An arginine set between a serine and a histidine marks the binding site on the target, a CinA family protein from Proteocatella. It belongs to a β-strand, and nearby helices add polar and charged side chains, several of them glutamates.

Target sequence: MENANIKIVEMLKKRGMTLAIAESLTGGLVSSAICGVPGASEVLLEGVVSYTDESKITRLGVRRETLEIHTSVSSQTAAEMAEGVRKNLGADIGISTTGVAGPGEADENGNPRGLVYVGLSSGNETSVSRHMFDGTRNAIREQAKDICLERLYEILYEKERKNND

The starting design is a 91-residue minibinder of helices and strands, with no reliably predicted position on the target.

Starting sequence: MKSAIEKAAEKLIEKLREFLEENDGNLYEAVEFFYEFADEFFRELKAGGEEVEQVSVELKRRKDEEGENSSKIQVRFRDKDGNSVEFELEQ

Backbone model:
Amino acid sequence: MENANIKIVEMLKKRGMTLAIAESLTGGLVSSAICGVPGASEVLLEGVVSYTDESKITRLGVRRETLEIHTSVSSQTAAEMAEGVRKNLGADIGISTTGVAGPGEADENGNPRGLVYVGLSSGNETSVSRHMFDGTRNAIREQAKDICLERLYEILYEKERKNND
Amino acid sequence: MKSAIEKAAEKLIEKLREFLEENDGNLYEAVEFFYEFADEFFRELKAGGEEVEQVSVELKRRKDEEGENSSKIQVRFRDKDGNSVEFELEQ
């Protein structure tokens, strides 16, 4: 989606909304795409790169039981990451991503390379989507970033369309 | 006039309903079941020459004021031209 990051920042500013981002495999790519837009400091409260299970627990409040039962690459973990990063500073929207970029064909829990979950928390609602991507480690990380931006754009576009109707 | 994508979506949704009935409506497990089943089915559609590019499933969970959850699953099939078909299941 061309210029999705620019449109996201514009729509957040217009609505007076704030964003928090929790990343794992993307390593900061989502936060960076948002930060690259002039005016991003008005809307982005924080980006957290939680690269380990303990970081997800301590920084984002992901439950230890969730990680033990479902692993860090799961719908449940993505949901808790998005909810946690949103709650940290009271953002209006929290978005998360967790997945397997490689280089191996799977992680230590058998989750295949290319498996990515995106979580999104807004209002009284949390959603999670599952994606399977092909490619090299960095190609998978880029695709995960793009999907996060697409999801953010979609939810903000729906809010804008509903208000204009 | 149902497209191949719409027919595929209906079959996958039917399997998901069967799973939910057998598993007390556990939507998180249904999402994981759906992805495992859909990957094989999607591969078969591509081998048959169909233009399905991506299948995605989204679980939405909403809390009311009393802390009670309601959930639904939205399934989207997308072809290479960007056209999509969406379905919803509610608990």

All structures and effects on binding described here are computed, and none has been measured. Each mutant is made from the running best and compared with it, and every mutation is in the binder.

## Mutant 1: Tyr35→Lys

Tyr35→Lys, in the binder's second helix, is predicted to impair binding. An aromatic ring gives way to a flexible, positively charged chain. Neither version is placed on the target with confidence, so the loss cannot be traced to a contact. Tyr35 stays.

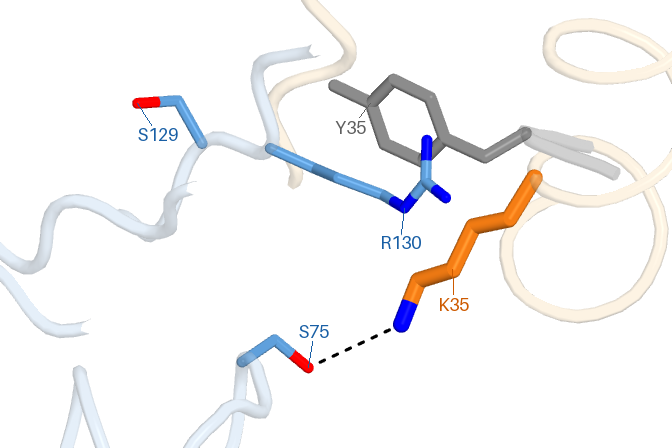
Tyr35→Lys, with the old side chain in gray, the new one in orange and target Ser75, Ser129 and Arg130 in blue. Each close-up shows one of several predicted models, with close polar atoms joined by dashes; the text counts only contacts that most of the models share.

## Mutant 2: Glu32→Asp

With Glu32→Asp, also in the second helix, predicted binding is essentially unchanged. The side chain keeps its negative charge and becomes one methylene shorter. The binder's placement remains uncertain, and the mutation is not kept.

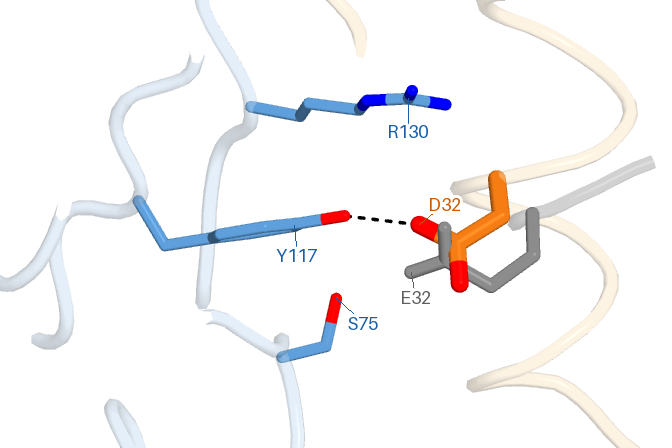
Glu32→Asp, shown with target Ser75, Tyr117 and Arg130.

## Mutant 3: Val31→Asp/Lys60→His

Val31→Asp/Lys60→His leaves predicted affinity about where it was. The pair puts an acid at a hydrophobic position in the second helix and replaces a cation in the first strand with a mostly neutral ring. There is no dependable binding mode to interpret, and neither mutation is carried forward.

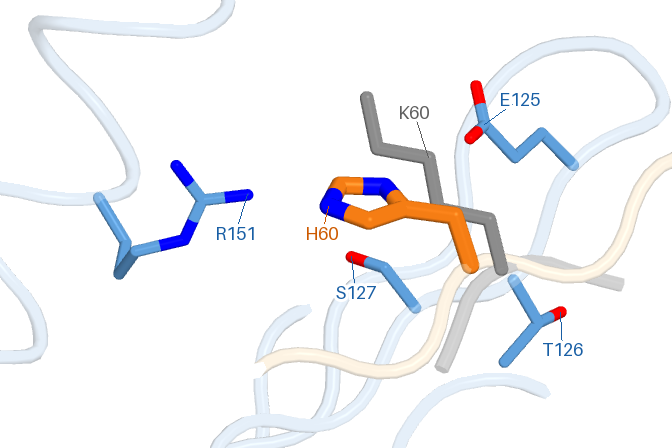
Lys60→His, shown with target Glu125, Thr126, Ser127 and Arg151.

## Mutant 4: Arg62→Glu

Arg62→Glu brings a predicted loss. It reverses a charge at the end of the binder's first strand, but with both designs lacking a settled position, no specific repulsion can be identified. The starting design remains the running best.

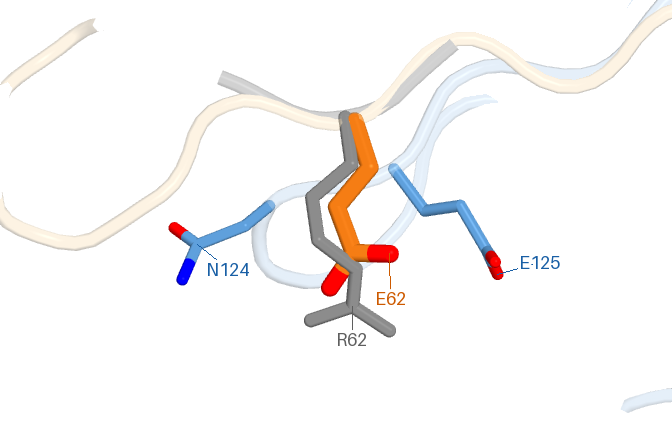
Arg62→Glu, shown with target Asn124 and Glu125.

## Mutant 5: Gln54→Met

Gln54→Met is predicted to improve binding, and this mutant becomes the running best. The binder now takes up a defined position on the target, yet Met54, in the loop before the first strand, makes no consistent contact with it. A more hydrophobic side chain may help to settle the loop and the adjoining strand, although the contacts do not establish this.

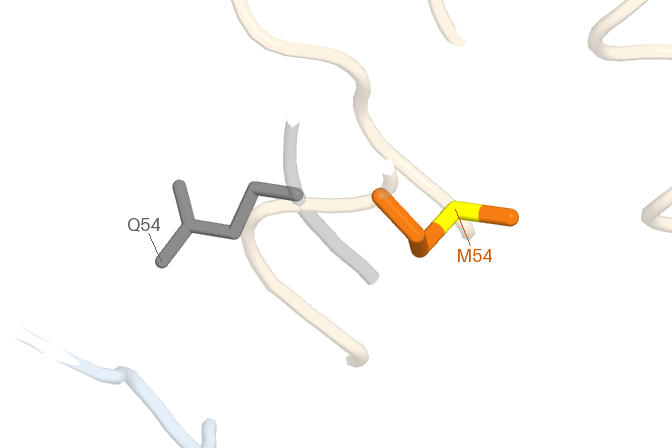
Gln54→Met, with the previous binder superimposed on the new pose and no target residue near enough to draw.

## Mutant 6: Glu58→Ala

The modelled interaction gets much weaker with Glu58→Ala. In the running best, this first-strand glutamate rests against target Ser127 and forms a salt bridge with target Arg151. Alanine has neither the charge nor the reach for that bridge, and the mutant can no longer be placed reliably. The charge pair probably helps to anchor the strand, and Glu58 is retained.

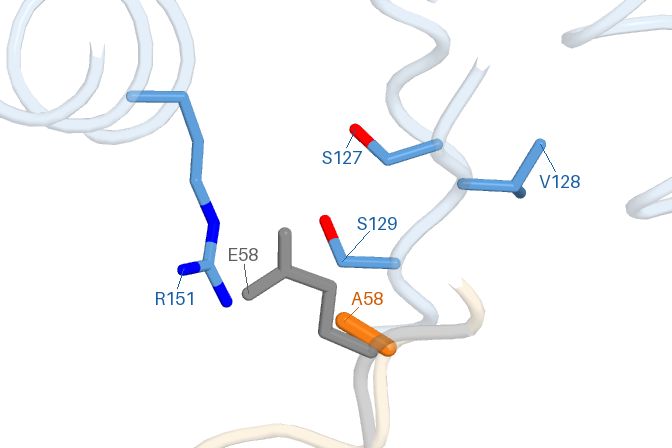
Glu58→Ala, shown with target Ser127, Val128, Ser129 and Arg151.

## Mutant 7: Ser56→Gln

Predicted binding is reduced by Ser56→Gln. The serine, in the first strand, only grazes target Arg130 and His131, and with glutamine the binder's position becomes uncertain again. A longer side chain may be hard to accommodate where the two chains approach each other. Ser56 stays.

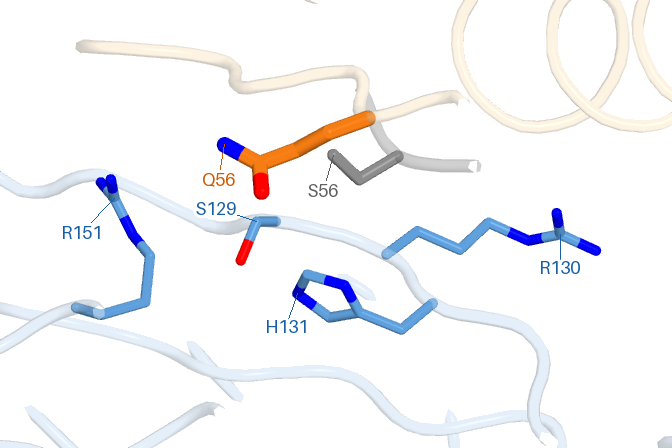
Ser56→Gln, shown with target Ser129, Arg130, His131 and Arg151.

## Mutant 8: Val55→Ala

Val55→Ala lowers predicted affinity and is dropped. At the start of the first strand, valine makes light contact with target Arg130, His131 and Met132, whereas alanine brushes only His131. Valine's β-branched side chain also favors a strand conformation, so the loss may reflect both reduced contact and a less stable strand.

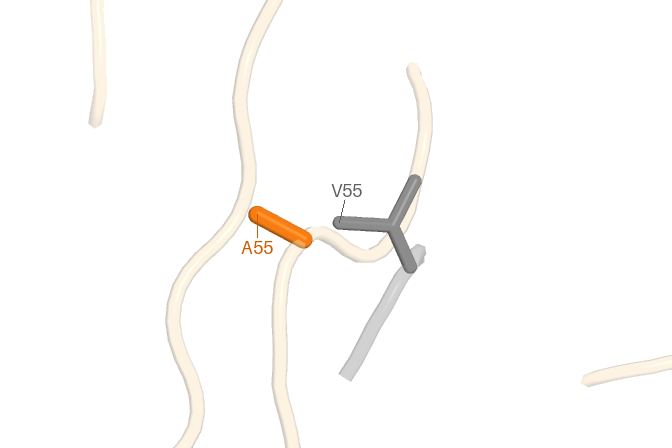
Val55→Ala, with no target residue close enough to be shown.

## Mutant 9: Lys60→Arg/Arg61→Gln

Lys60→Arg/Arg61→Gln, at adjacent positions in the first strand, gives a predicted gain, and both mutations enter the running best. Arg60 lies against target Glu125 and Ser127, as the lysine does, and adds a salt bridge to target Glu158. Gln61 preserves the main-chain hydrogen bond to target Thr126.

Elsewhere, binder Tyr28 now packs against target Ala79 and Val128, and binder Arg76 pairs with target Glu154, while binder Glu58 loses its contact with target Ser127. Arginine's longer reach toward Glu158 is a plausible cause of the gain, but neither mutation is tested alone, so the credit belongs to the pair.

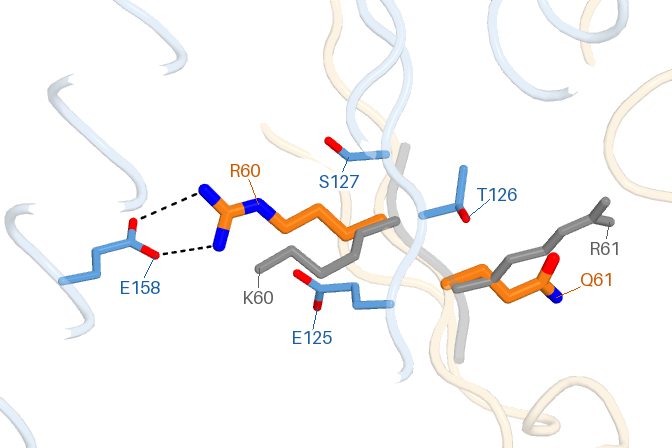
Lys60→Arg/Arg61→Gln, shown with target Glu125, Thr126, Ser127 and Glu158.

## Mutant 10: Val31→Met

Val31→Met, in the second helix, is predicted to impair binding. Valine lightly touches target Ser75, while methionine finds no lasting partner on the target. Binder Ser56 also loses its packing against target His131, and binder Arg78 its salt bridge to target Glu150. These indirect losses suggest that the longer side chain shifts how the binder sits. Val31 is kept.

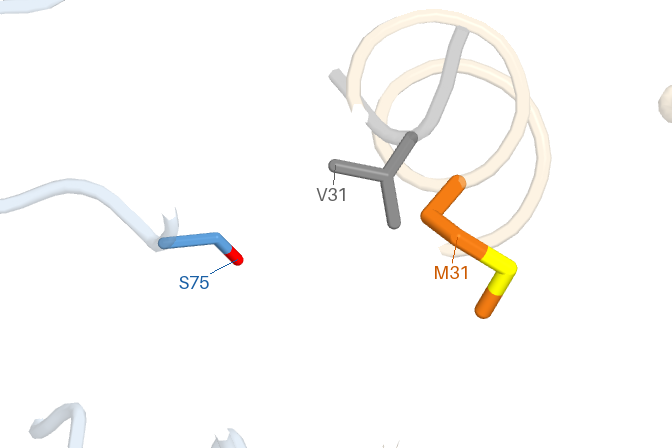
Val31→Met, shown with target Ser75.

## Mutant 11: Glu58→Asp/Gln61→Pro

A large predicted loss follows Glu58→Asp/Gln61→Pro, and both first-strand mutations are discarded. Like the glutamate, Asp58 contacts target Ser129, forms a salt bridge with target Arg151 and lies near the like charge of target Glu154, but it no longer packs against Arg151.

Pro61 touches target Thr126 without the former main-chain hydrogen bond, consistent with proline's lack of an amide hydrogen. Binder Arg60 and Arg62 both lose their packing against target Glu125. Distortion of the strand by proline is a likely contributor, though its effect cannot be separated from that of the shorter acid.

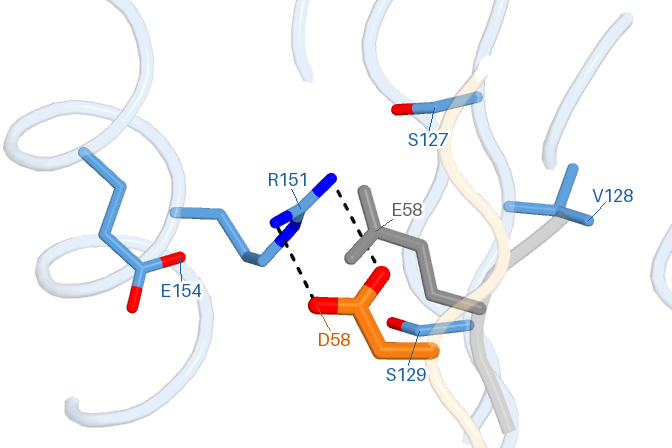
Glu58→Asp, shown with target Ser127, Val128, Ser129, Arg151 and Glu154.

## Mutant 12: Ile5→Phe

Predicted affinity is higher with Ile5→Phe, which joins the running best. Position 5 is in the first helix, and neither residue makes persistent contact with the target, so the contacts offer no explanation. The larger aromatic side chain might improve packing within the binder itself.

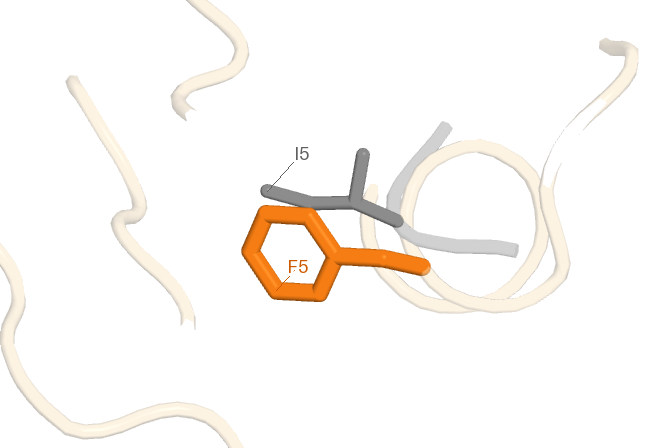
Ile5→Phe, with no target residue within drawing range.

## Mutant 13: Glu53→Gln

Glu53→Gln sharply reduces predicted binding. The mutation removes a negative charge from the loop before the first strand while barely altering side-chain size. Neither residue engages the target steadily, which leaves the size of the loss unexplained. Glu53 is retained.

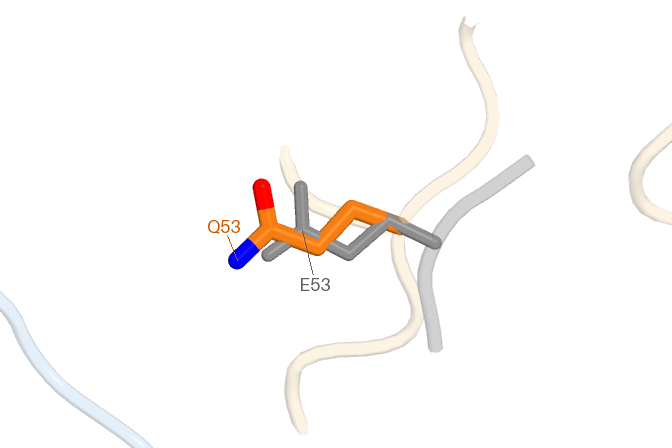
Glu53→Gln, with no target residue near enough to appear.

## Mutant 14: Phe34→Gln/Glu86→Thr

With Phe34→Gln/Glu86→Thr, the modelled interaction gets far weaker, and the running best stands. Phe34, in the second helix, and Glu86, in the third strand, have no stable contact with the target. Gln34 just reaches target Arg130, and Thr86 remains unengaged.

Binder Glu58 gains packing and a hydrogen bond with target Ser127. However, binder Tyr28 comes away from target Ala79 and Val128, and binder Tyr35 loses its hydrogen bond to target Ser75. The phenylalanine may support the helix that presents these tyrosines, but a contribution from position 86 cannot be excluded.

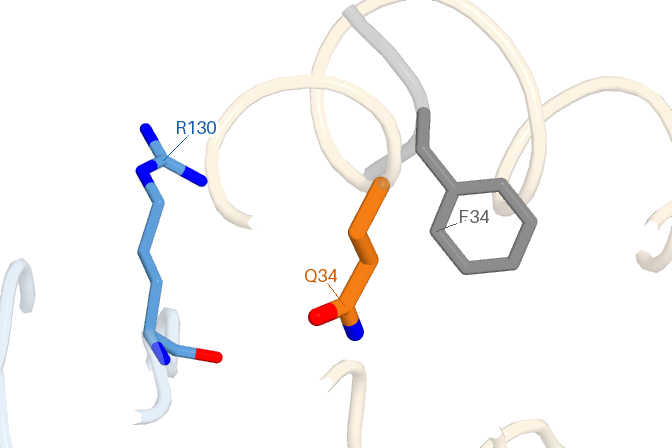
Phe34→Gln, shown with target Arg130 and with the previous binder superimposed on the new pose.

## Mutant 15: Leu89→Phe

Leu89→Phe, in the third strand, results in a predicted loss and is not adopted. Neither side chain holds a contact with the target. Binder Arg62 gains a salt bridge to target Glu125, which does not account for the loss and shows that an added charge pair need not mean higher predicted affinity.

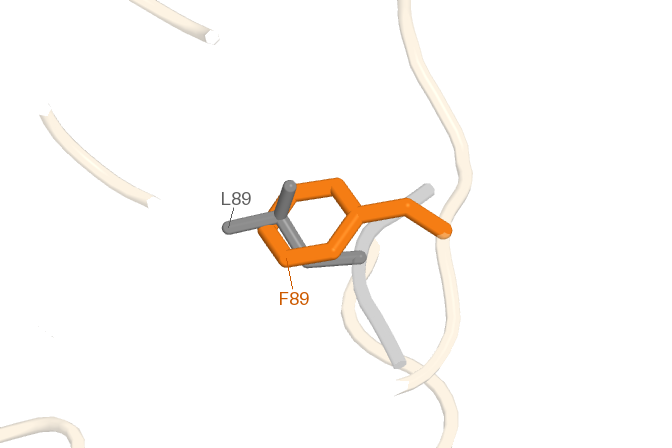
Leu89→Phe, with no target residue close enough to draw.

## Mutant 16: Val31→Met

Val31→Met, now made in the design carrying Phe5, is predicted to impair binding severely. The light contact with target Ser75 again disappears, as does the packing of binder Ser56 against target His131. This time binder Tyr28 also parts from target Ala79 and Val128, and a new hydrogen bond from binder Glu32 to target Gln76 evidently does not compensate.

Methionine gives a predicted loss in both backgrounds, which suggests limited room at position 31. The compact aspartate makes little difference in mutant 3, although that comparison involves a second mutation and an uncertain pose. Val31 stays.

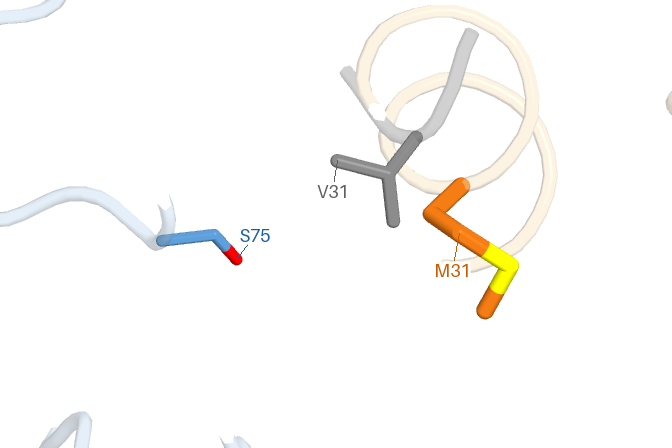
Val31→Met, drawn alongside target Ser75.

## The resulting design

The overall best is mutant 12, which carries Ile5→Phe/Gln54→Met/Lys60→Arg/Arg61→Gln. Its predicted binding is greatly improved over that of the starting design, and its interface is modelled with confidence.

Final sequence: MKSAFEKAAEKLIEKLREFLEENDGNLYEAVEFFYEFADEFFRELKAGGEEVEMVSVELRQRKDEEGENSSKIQVRFRDKDGNSVEFELEQ

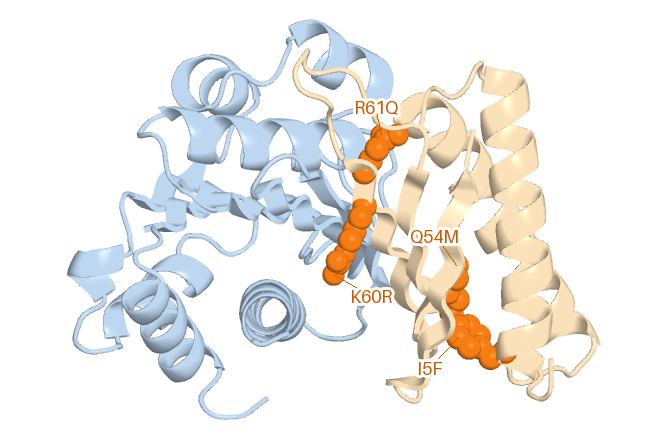
The whole final complex, with the target in pale blue, the binder in pale orange and side chains that differ from the start as orange spheres.

## What the target wants from a binder

The predictions favor a binder that pairs one of its own strands with the target's. Binder Val55, Val57, Leu59, Gln61 and the loop residue Lys63 form main-chain hydrogen bonds with target Met132, Arg130, Val128, Thr126 and Asn124, respectively. Along this binder strand, the preferred side chains are a β-branched valine at 55, a small serine at 56 and a residue at 61 that leaves the backbone free to hydrogen-bond.

Complementary charges accompany the pairing. A long acidic side chain at binder position 58 meets target Arg151, and its removal causes a large predicted loss. Binder Arg60 reaches target Glu158 despite lying near target Arg151. Binder Arg76 pairs with target Glu154, binder Arg78 with target Glu150 and Glu154, and binder Asp39 with target Arg130, although no mutant tests these last positions.

The binder's second helix supplies aromatic packing. Its Tyr28 lies against target Ser75, Gln76, Ala79 and Val128, while its Tyr35 hydrogen-bonds to target Ser75 and rests on target Tyr117 and Arg130. Between them, the compact Val31 is favored over methionine.

The predictions argue against alanine at binder positions 55 and 58, glutamine at 56, lysine at 35 and glutamate at 62. Proline at 61 and glutamine at 34 are also suspect, though each is seen only in a double mutant. Residues without steady target contacts matter as well: the predictions favor Phe5, Glu53, Met54 and Leu89, possibly because they support the fold that presents the strand and helix to the target.